# Side-chain changes in a minibinder against a DUF7793 domain-containing protein

A methionine on a helix of the target, a DUF7793 domain-containing protein, lay at the centre of the binding site. Mostly nonpolar neighbours surrounded it, and a polar, histidine-bearing loop ran alongside.

Target sequence: MFLDDLPFGLFMEIEPNIMEVIINEGVQISRQQIEQMEQGLLQKYQDHPYSLLINRKNAYSHEHDALSRVAELKNVEAMAIIAYTDATAIAAKMHLLYSNNIQIFTDKASALNWLKQNQ

Starting binder, 79 residues: SEEEIREKRKAISEVLSVLSKLSPEEIAKKFSKEDLEDIYDFFSRIIEANPPELADLKSSIEKILEKLRKALEVKDANQ

Here is the predicted structure of the unmutated complex.
């Protein structure tokens, strides 16, 4: 499954080995959709590590067990989550409970700089 | 490790502290429905799993779950 074929979001490599992810408004992302995304990431990056920039510009939620599955994504070096409101930042803190290599930011430039330092 | 558990407890306590200061109406206004659903599901899973390392937070989590339920009802009030 190629990343460009996934209908629930936009996936774009914005820097070498850094994939930006924008999930569509109103999606409730499932464990299966996270697995599809992983298949696409592994197809693109194979055994090379990569990082994720999760740009939460749209409101979306997670199905039961999807959050824990995100933390299990293979070969992820770091994950930066961009939250544009304090409320979204509070909601996003739950990702931190599943992994130590996740950080929350309020702007894309700061998030991207942090990801580059962790490469 | 003990440090890793302590960090996770600290993050949970911070979220609980923020939400405890807000009324259901304030939460409904500040948070998207999607964010509230994620928070509600996350804390519901903790209560269901009943982990011993978070036993002291159980009452606080149950109170927050009720507040979140009310906040979600407020969002649906204009049907």
């Amino acid at each position: 499954m190629f990343l460009d074929d996934l209908p629930f979001g936009l996936f774009m490599e914005i820097e070498p080995n850094i994939m930006e992810v924008i999930i569509n408004e109103g999606v409730q992302i499932s464990r299966q959709q996270i697995e599809q995304m992983e298949q696409g990431l592994l197809q693109k990056y194979q055994d090379h590590p990569y990082s994720l920039l999760i740009n939460r510009k749209n409101a979306y939620s997670h199905e039961h067990d999807a959050l824990s599955r995100v933390a299990e994504l293979k070969n992820v070096e770091a994950m930066a989550i961009i939250a544009y409101t304090d409320a979204t930042a509070i909601a996003a803190k739950m990702h931190l409970l599943y992994s130590n290599n996740i950080q929350i930011f309020t702007d894309k430039a700061s998030a991207l700089n942090w990801l580059k330092q962790n490469q | 490790s003990e440090e890793e558990i302590r960090e996770k407890r600290k993050a949970i306590s911070e979220v609980l502290s923020v939400l405890s200061k807000l009324s259901p109406e304030e939460i409904a206004k500040k948070f998207s429905k999607e964010d509230l659903e994620d928070i509600y599901d996350f804390f519901s899973r903790i209560i269901e799993a009943n982990p011993p390392e978070l036993a002291d937070l159980k009452s606080s989590i149950e109170k927050i779950l009720e507040k979140l339920r009310k906040a979600l009802e407020v969002k649906d009030a204009n049907q």

All structures and effects on binding described here came from computational prediction, with no laboratory testing. In each round, a script applied changes to the incumbent, the best design up to that point.

## 1. Positions 30 and 34

The binder received arginine in place of both Lys30, which grazed target Ala87, and Glu34, which rested against target Ala59, Tyr60 and Ser61. This left its predicted hold looser, and the starting design stayed. Arg34 kept the loop contacts and hydrogen-bonded to the backbone of target Gly26, while Arg30 remained peripheral. The contacts did not explain the loss.

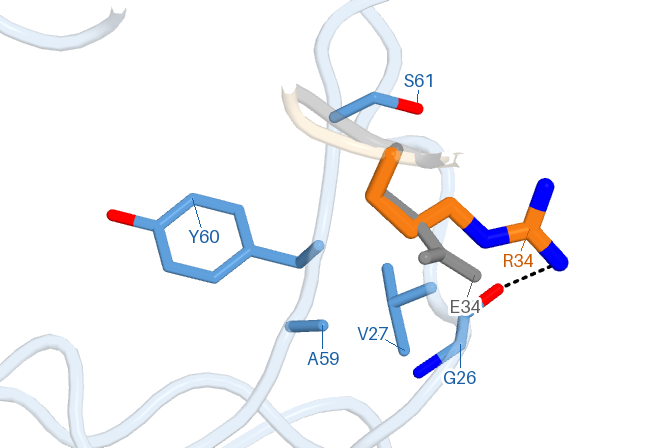
Arginine (orange) in place of binder Glu34 (gray), with target Gly26, Ala59, Tyr60 and Ser61 (blue). The close-ups each come from a single predicted structure, whose polar contacts are dashed; some don't hold up in repeat predictions, and the text doesn't count them.

## 2. Positions 7 and 39

Glutamine was tried in place of Glu7, which had no stable partner, and leucine in place of Ile39, which touched target Ala91 and Met94. The variant was predicted to bind better and became the incumbent. Leu39 met the same residues and Gln7 remained unengaged, so the source of the gain was unclear.

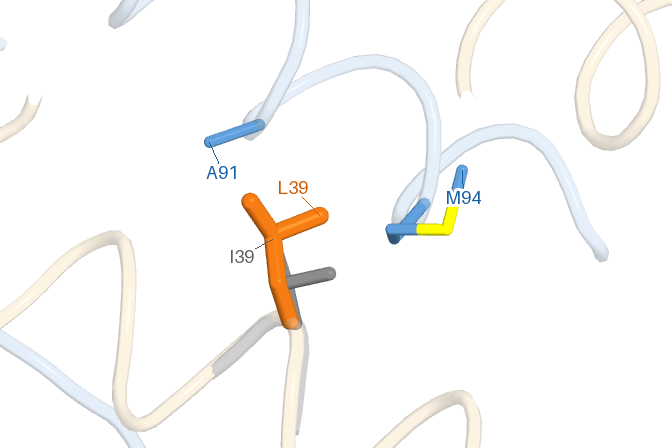
Leucine in place of binder Ile39, beside target Ala91 and Met94.

## 3. Positions 41 and 47

Asparagine went in place of Asp41, which brushed target His64, and glycine in place of Ile47, which had no lasting target contact. Relative to the incumbent, these made an equivalent predicted binder and were not kept. Asn41 grazed target His62, and binder Arg45 lost its hydrogen bond to target His64, apparently at little cost.

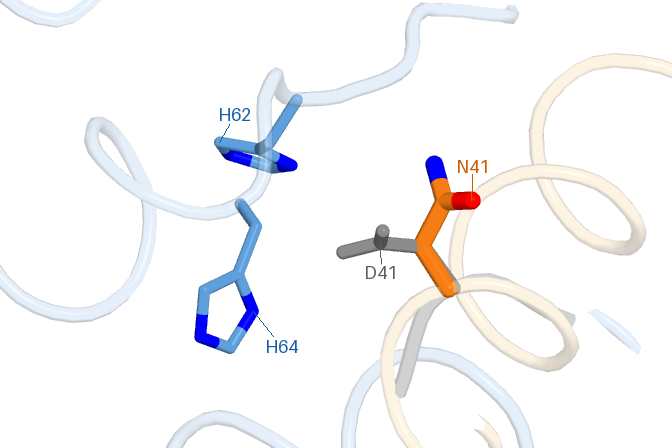
Asparagine in place of binder Asp41, near target His62 and His64.

## 4. Positions 8 and 45

This round evaluated tryptophan in place of Lys8, which lay against target Leu97, and tyrosine in place of Arg45, which hydrogen-bonded to target His64. The variant was predicted to bind more weakly and was discarded. It adopted a different pose, with Trp8 on target Ala87 and Tyr45 disengaged. One or both rings may have fitted the original arrangement poorly.

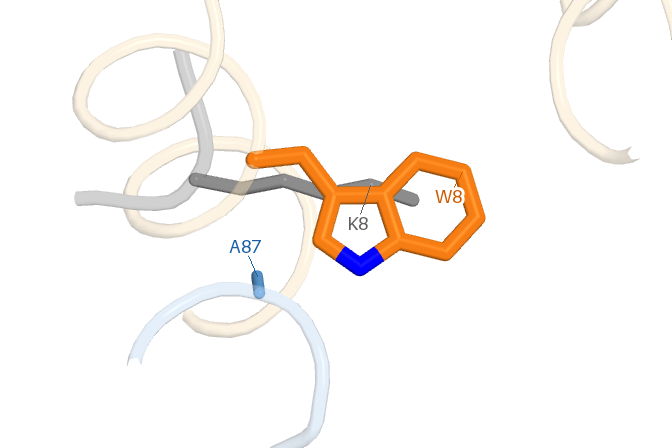
Tryptophan in place of binder Lys8, near target Ala87, with the earlier binder overlaid on the variant's pose.

## 5. Positions 18 and 42

Alanine was placed at binder position 18 in place of valine, which touched target Ile90, with leucine in place of Phe42, which touched target Met94 and Leu97. The pair left the predicted hold far tighter and was carried forward.

Both smaller side chains kept their partners. Binder Gln7 and Glu14 gained packing against target Asn100 and Lys93, respectively, while binder Lys8 eased off target Leu97 and binder Asp35 lost its hydrogen bond to target Thr88. Less bulk may have let the helices settle better, though neither change could be credited alone.

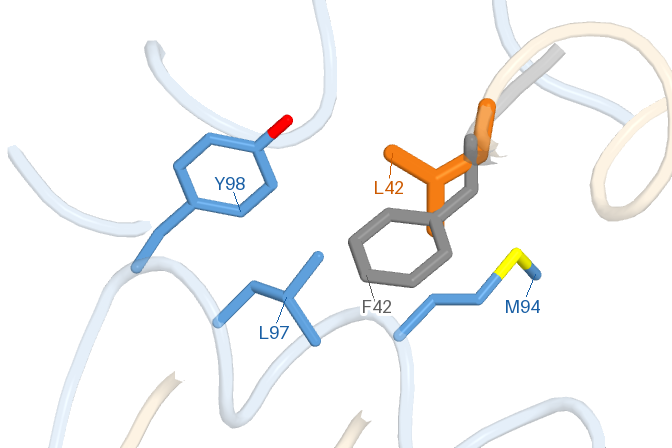
Leucine in place of binder Phe42, beside target Met94, Leu97 and Tyr98.

## 6. Positions 11 and 14

Asparagine went in place of Ala11, which skimmed target Lys93, Leu96 and Leu97, and glutamine in place of Glu14, which formed a salt bridge with Lys93. The variant bound worse in the model and was dropped. Asn11 leaned on Leu96, but Gln14 scarcely reached Lys93. Losing the charge pair plausibly outweighed new packing elsewhere.

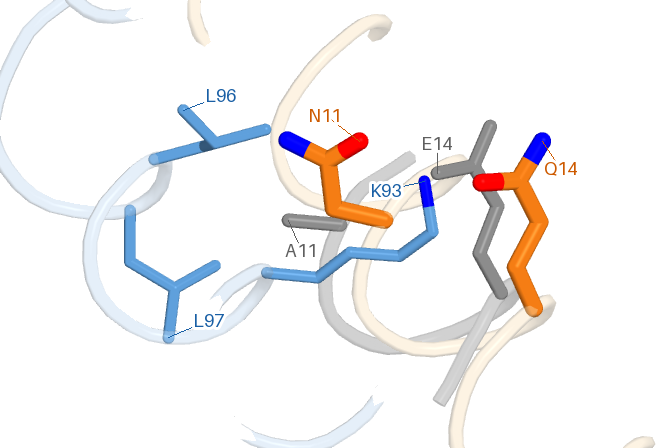
Asparagine and glutamine in place of binder Ala11 and Glu14, with target Lys93, Leu96 and Leu97.

## 7. Positions 8 and 30

The changes were arginine in place of Lys8 and proline in place of Lys30, residues in light contact with target Leu97 and Ala87, respectively. They made a far poorer predicted binder than the incumbent, which stayed. Pro30 pressed against Ala87, Arg8 found no steady partner, and the pose shifted, separating binder Glu14 from target Lys93. Proline, lacking a backbone amide hydrogen, may have distorted the binder's second helix.

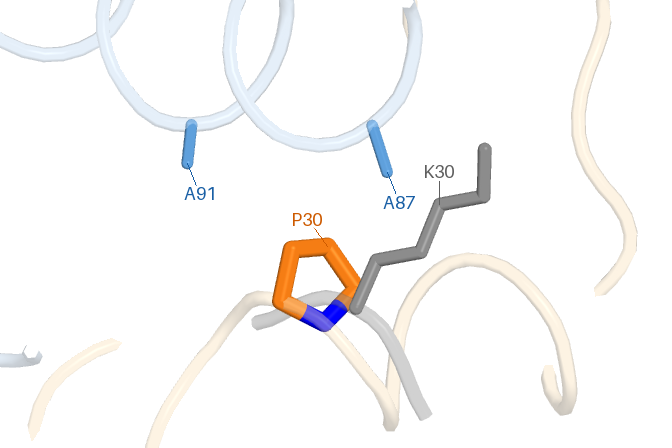
Proline in place of binder Lys30, near target Ala87 and Ala91, with the earlier binder overlaid on the variant's pose.

## 8. Positions 35 and 45

Glutamine was evaluated in place of Asp35, which paired with target Arg56 and touched target Ala91, alongside serine in place of Arg45, which rested on target His64. Predicted binding was far weaker, and neither change was kept. Gln35 hydrogen-bonded to target Thr88 but could not replace the salt bridge, the likeliest cause of the loss. Ser45 also fell out of contact.

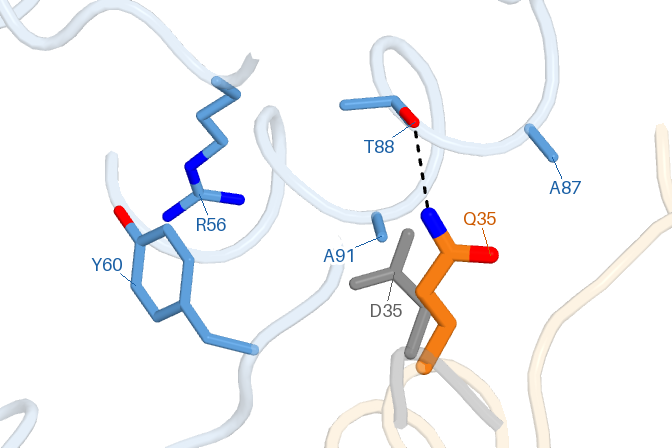
Glutamine in place of binder Asp35, among target Arg56, Thr88 and Ala91.

## 9. Positions 14 and 32

Tryptophan went in place of Glu14, the partner of target Lys93, and methionine in place of Ser32, which grazed target Ala59. These left the predicted hold far looser and were rejected. The binder could not be placed reliably, so its contacts were unknown. Trading a salt bridge for a bulky ring was one possible cause.

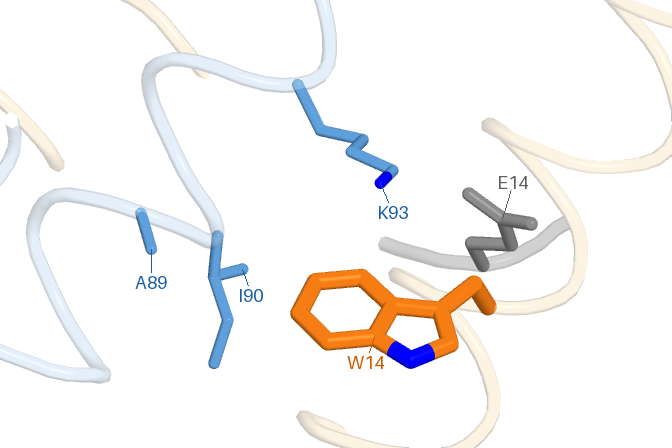
Tryptophan in place of binder Glu14, with target Ala89, Ile90 and Lys93.

## 10. Positions 30 and 42

Glutamate went in place of Lys30, which brushed target Ala87, and glutamine in place of Leu42, which lay against target Met94 and Leu97. The variant was predicted to bind better and became the incumbent.

Gln42 nestled among target Leu67, Met94 and Tyr98 and hydrogen-bonded to the tyrosine, while binder Asp35 regained its bond to target Thr88. An amide probably suited this partly polar edge of the hydrophobic patch. Glu30 stayed peripheral, although its reversed charge could have contributed.

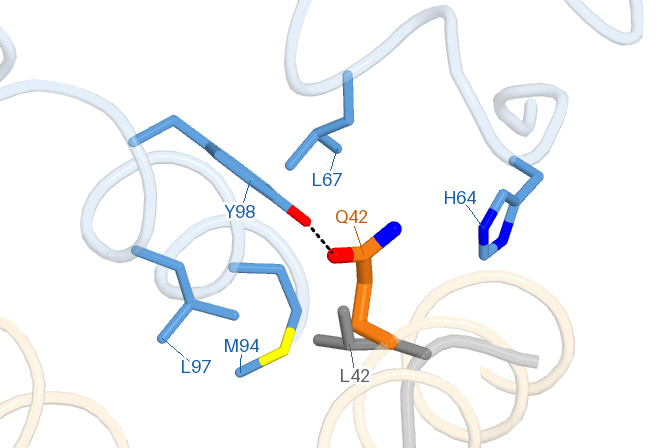
Glutamine in place of binder Leu42, among target Leu67, Met94, Leu97 and Tyr98.

## 11. Positions 7 and 12

Glutamate was tried in place of Gln7, with arginine in place of Ile12. By now Gln7 hydrogen-bonded to the backbone of target Leu96 and Ser99 and touched target Asn100, while Ile12 rested on target Leu97. Relative to the incumbent, which stayed, the pair made a far poorer predicted binder.

Glu7 disengaged, perhaps because a carboxylate cannot donate hydrogen bonds as an amide does. Arg12 still met Leu97, but its charge may also have been costly there.

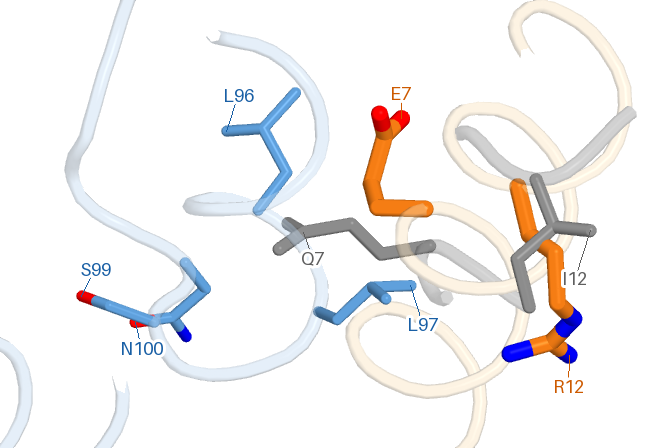
Glutamate and arginine in place of binder Gln7 and Ile12, with target Leu96, Leu97, Ser99 and Asn100.

## 12. Positions 41 and 45

This round evaluated isoleucine in place of Asp41, which hydrogen-bonded to target His64, and threonine in place of Arg45, which formed a salt bridge with target Asp65. The variant was predicted to bind about as strongly as the incumbent and was not adopted. Ile41 lay against His64, and Thr45 grazed it. New contacts, including a hydrogen bond from binder Glu37 to target Ser61, may have offset the lost polar interactions.

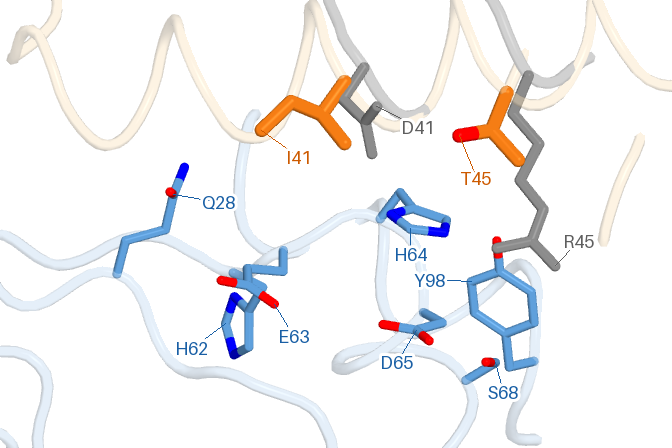
Isoleucine and threonine in place of binder Asp41 and Arg45, near target His64 and Asp65.

## 13. Positions 41 and 45

The same partners of target His64 and Asp65 were varied again, with threonine in place of Asp41 and lysine in place of Arg45. This left the predicted hold about as it was, and the incumbent stayed. Thr41 touched His64, while Lys45 bonded to that residue's backbone and preserved the salt bridge, as befitted a conservative exchange.

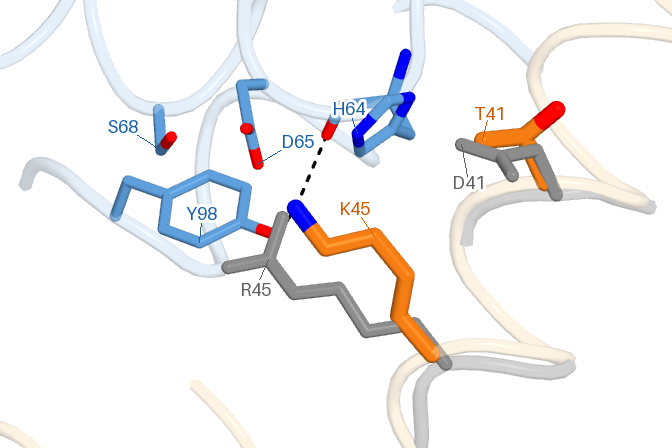
Threonine and lysine in place of binder Asp41 and Arg45, near target His64 and Asp65.

## 14. Positions 8 and 41

Glutamine went in place of Lys8, which touched target Leu97, and threonine in place of Asp41, which bonded to target His64. The variant showed no clear predicted gain or loss and was set aside. Both residues kept their packing, and Gln8 hydrogen-bonded to the Leu97 backbone. Binder Arg45 traded its salt bridge for hydrogen bonds to target Ser68 and Tyr98, suggesting a roughly even exchange.

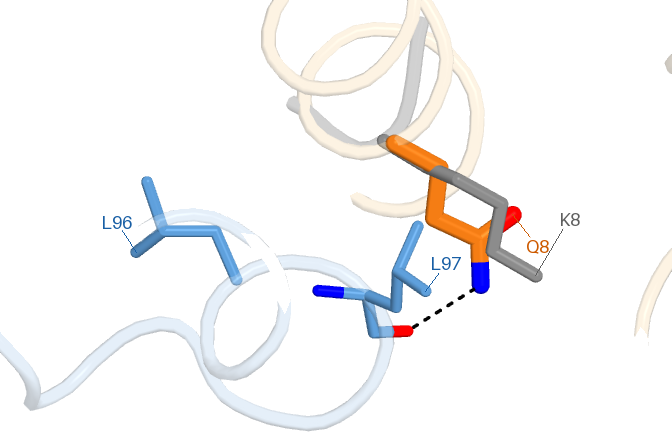
Glutamine in place of binder Lys8, beside target Leu96 and Leu97.

## 15. Positions 34 and 39

Glycine was tried in place of Glu34, which lay along target Ala59, Tyr60 and Ser61, and isoleucine in place of Leu39, which touched target Ala91 and Met94. These made a predicted binder equivalent to the incumbent and were not kept. Gly34 gave up most of the loop contact, while Ile39 retained both partners. The side chain at position 34 therefore seemed to contribute little.

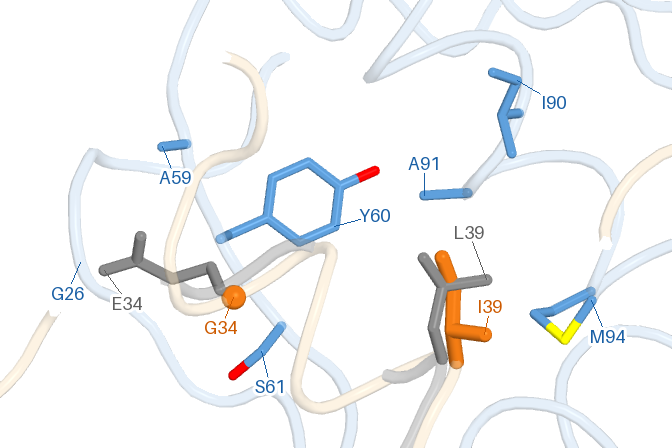
Glycine and isoleucine in place of binder Glu34 and Leu39, with target Tyr60, Ser61, Ala91 and Met94.

## 16. Positions 34 and 45

Arginine was evaluated in place of Glu34, on the same target loop, with histidine in place of Arg45, the partner of target Asp65. Computed binding was about as strong as before, and the incumbent stayed. Arg34 added contact with target Gly26, and His45 rested on target His64 without the salt bridge. This tolerance of Arg34 suggested that the loss in round 1 involved Arg30 or the different background.

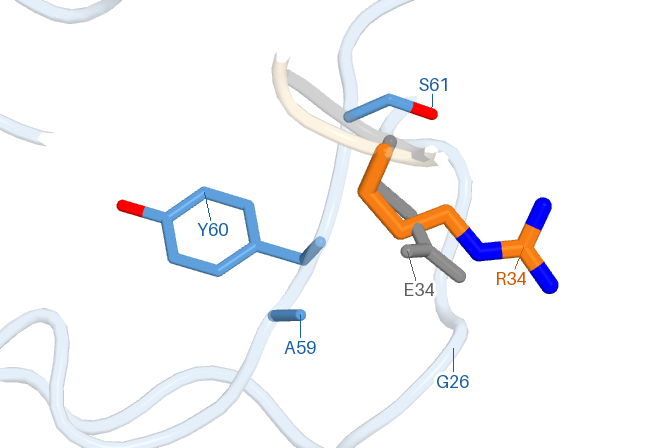
Arginine in place of binder Glu34, beside target Gly26, Ala59, Tyr60 and Ser61.

## 17. Positions 31 and 37

Aspartate went in place of both Phe31, which covered target Ala87 and Ile90, and Glu37, which brushed target Ser61. The changes left the predicted hold looser and were dropped. Asp31 reached only Ala87, and Asp37 had no stable partner. Removing the aromatic ring from nonpolar Ile90 was the likelier cause.

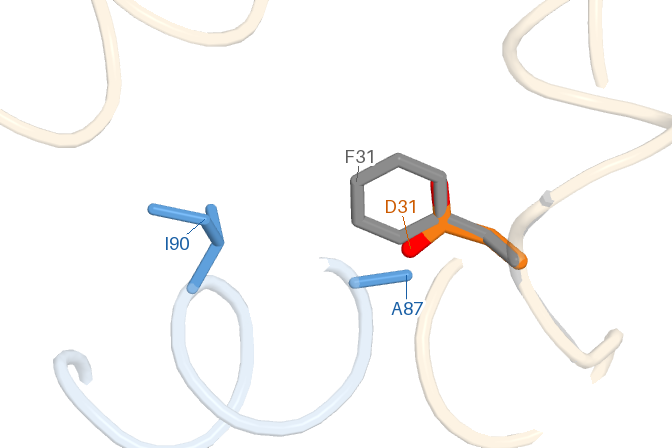
Aspartate in place of binder Phe31, beside target Ala87 and Ile90.

## 18. Positions 45 and 46

Glutamine was tried in place of both Arg45, which paired with target Asp65, and Ile46, which grazed target Leu97. The variant brought neither gain nor loss in predicted binding and was not retained. Gln45 hydrogen-bonded to target His64, and Gln46 skimmed target Leu97 and Tyr98. The Asp65 salt bridge again appeared dispensable.

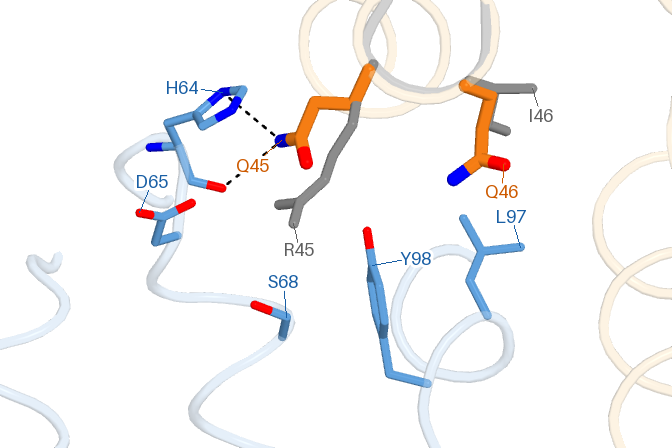
Glutamine in place of binder Arg45 and Ile46, near target His64, Asp65, Leu97 and Tyr98.

## 19. Positions 11 and 39

Tryptophan went in place of both Ala11, which touched target Leu96, and Leu39, which touched target Ala91 and Met94. Relative to the incumbent, this made a far poorer predicted binder and was rejected. No reliable binding arrangement emerged, possibly because one or both rings were too large to fit between the helices.

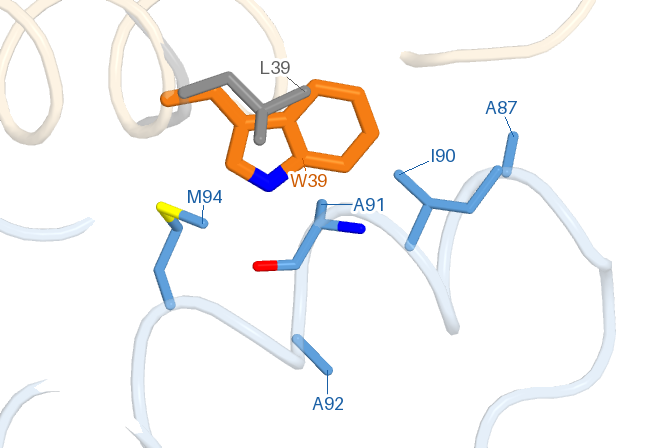
Tryptophan in place of binder Leu39, overlaid on the earlier design's pose, near target Ile90, Ala91 and Met94.

## The best design and what the predictions favored

The round 10 design was best overall, with a confidently modelled interface and far better predicted binding than the start. It carried glutamine in place of Glu7 and Phe42, alanine in place of Val18, glutamate in place of Lys30 and leucine in place of Ile39.

Final sequence: SEEEIRQKRKAISEVLSALSKLSPEEIAKEFSKEDLEDLYDQFSRIIEANPPELADLKSSIEKILEKLRKALEVKDANQ

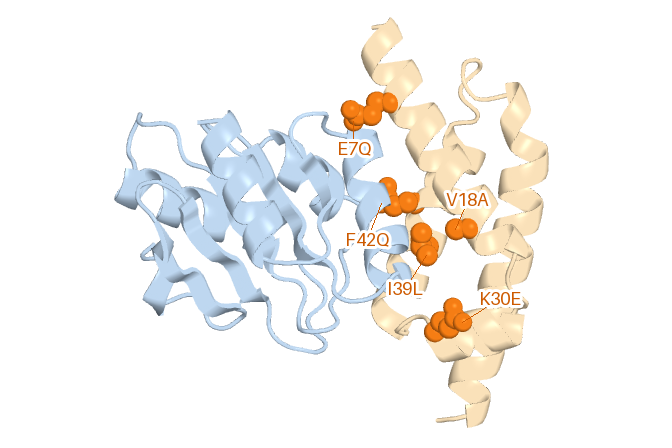
The final complex, with the target pale blue, the binder pale orange and side chains that differ from the start as orange spheres.

Because changes came in pairs, preferences at single positions remained inferences. Against target Ile90, Ala91, Met94, Leu96 and Leu97, the predictions favored small or medium nonpolar side chains at binder positions 11, 12, 15, 18 and 39, with Phe31 at one end. Around this core they favored acids at binder positions 14 and 35, facing target Lys93 and Arg56, and glutamines at 7 and 42, bonding to the target's backbone and Tyr98, respectively.

Binder positions 34, 41 and 45 accepted varied side chains in the later designs. The predictions disfavored variants that put tryptophan into the interface, introduced proline at 30, neutralized the acid at 14 or 35, or placed charges at 7 and 12 or at 31.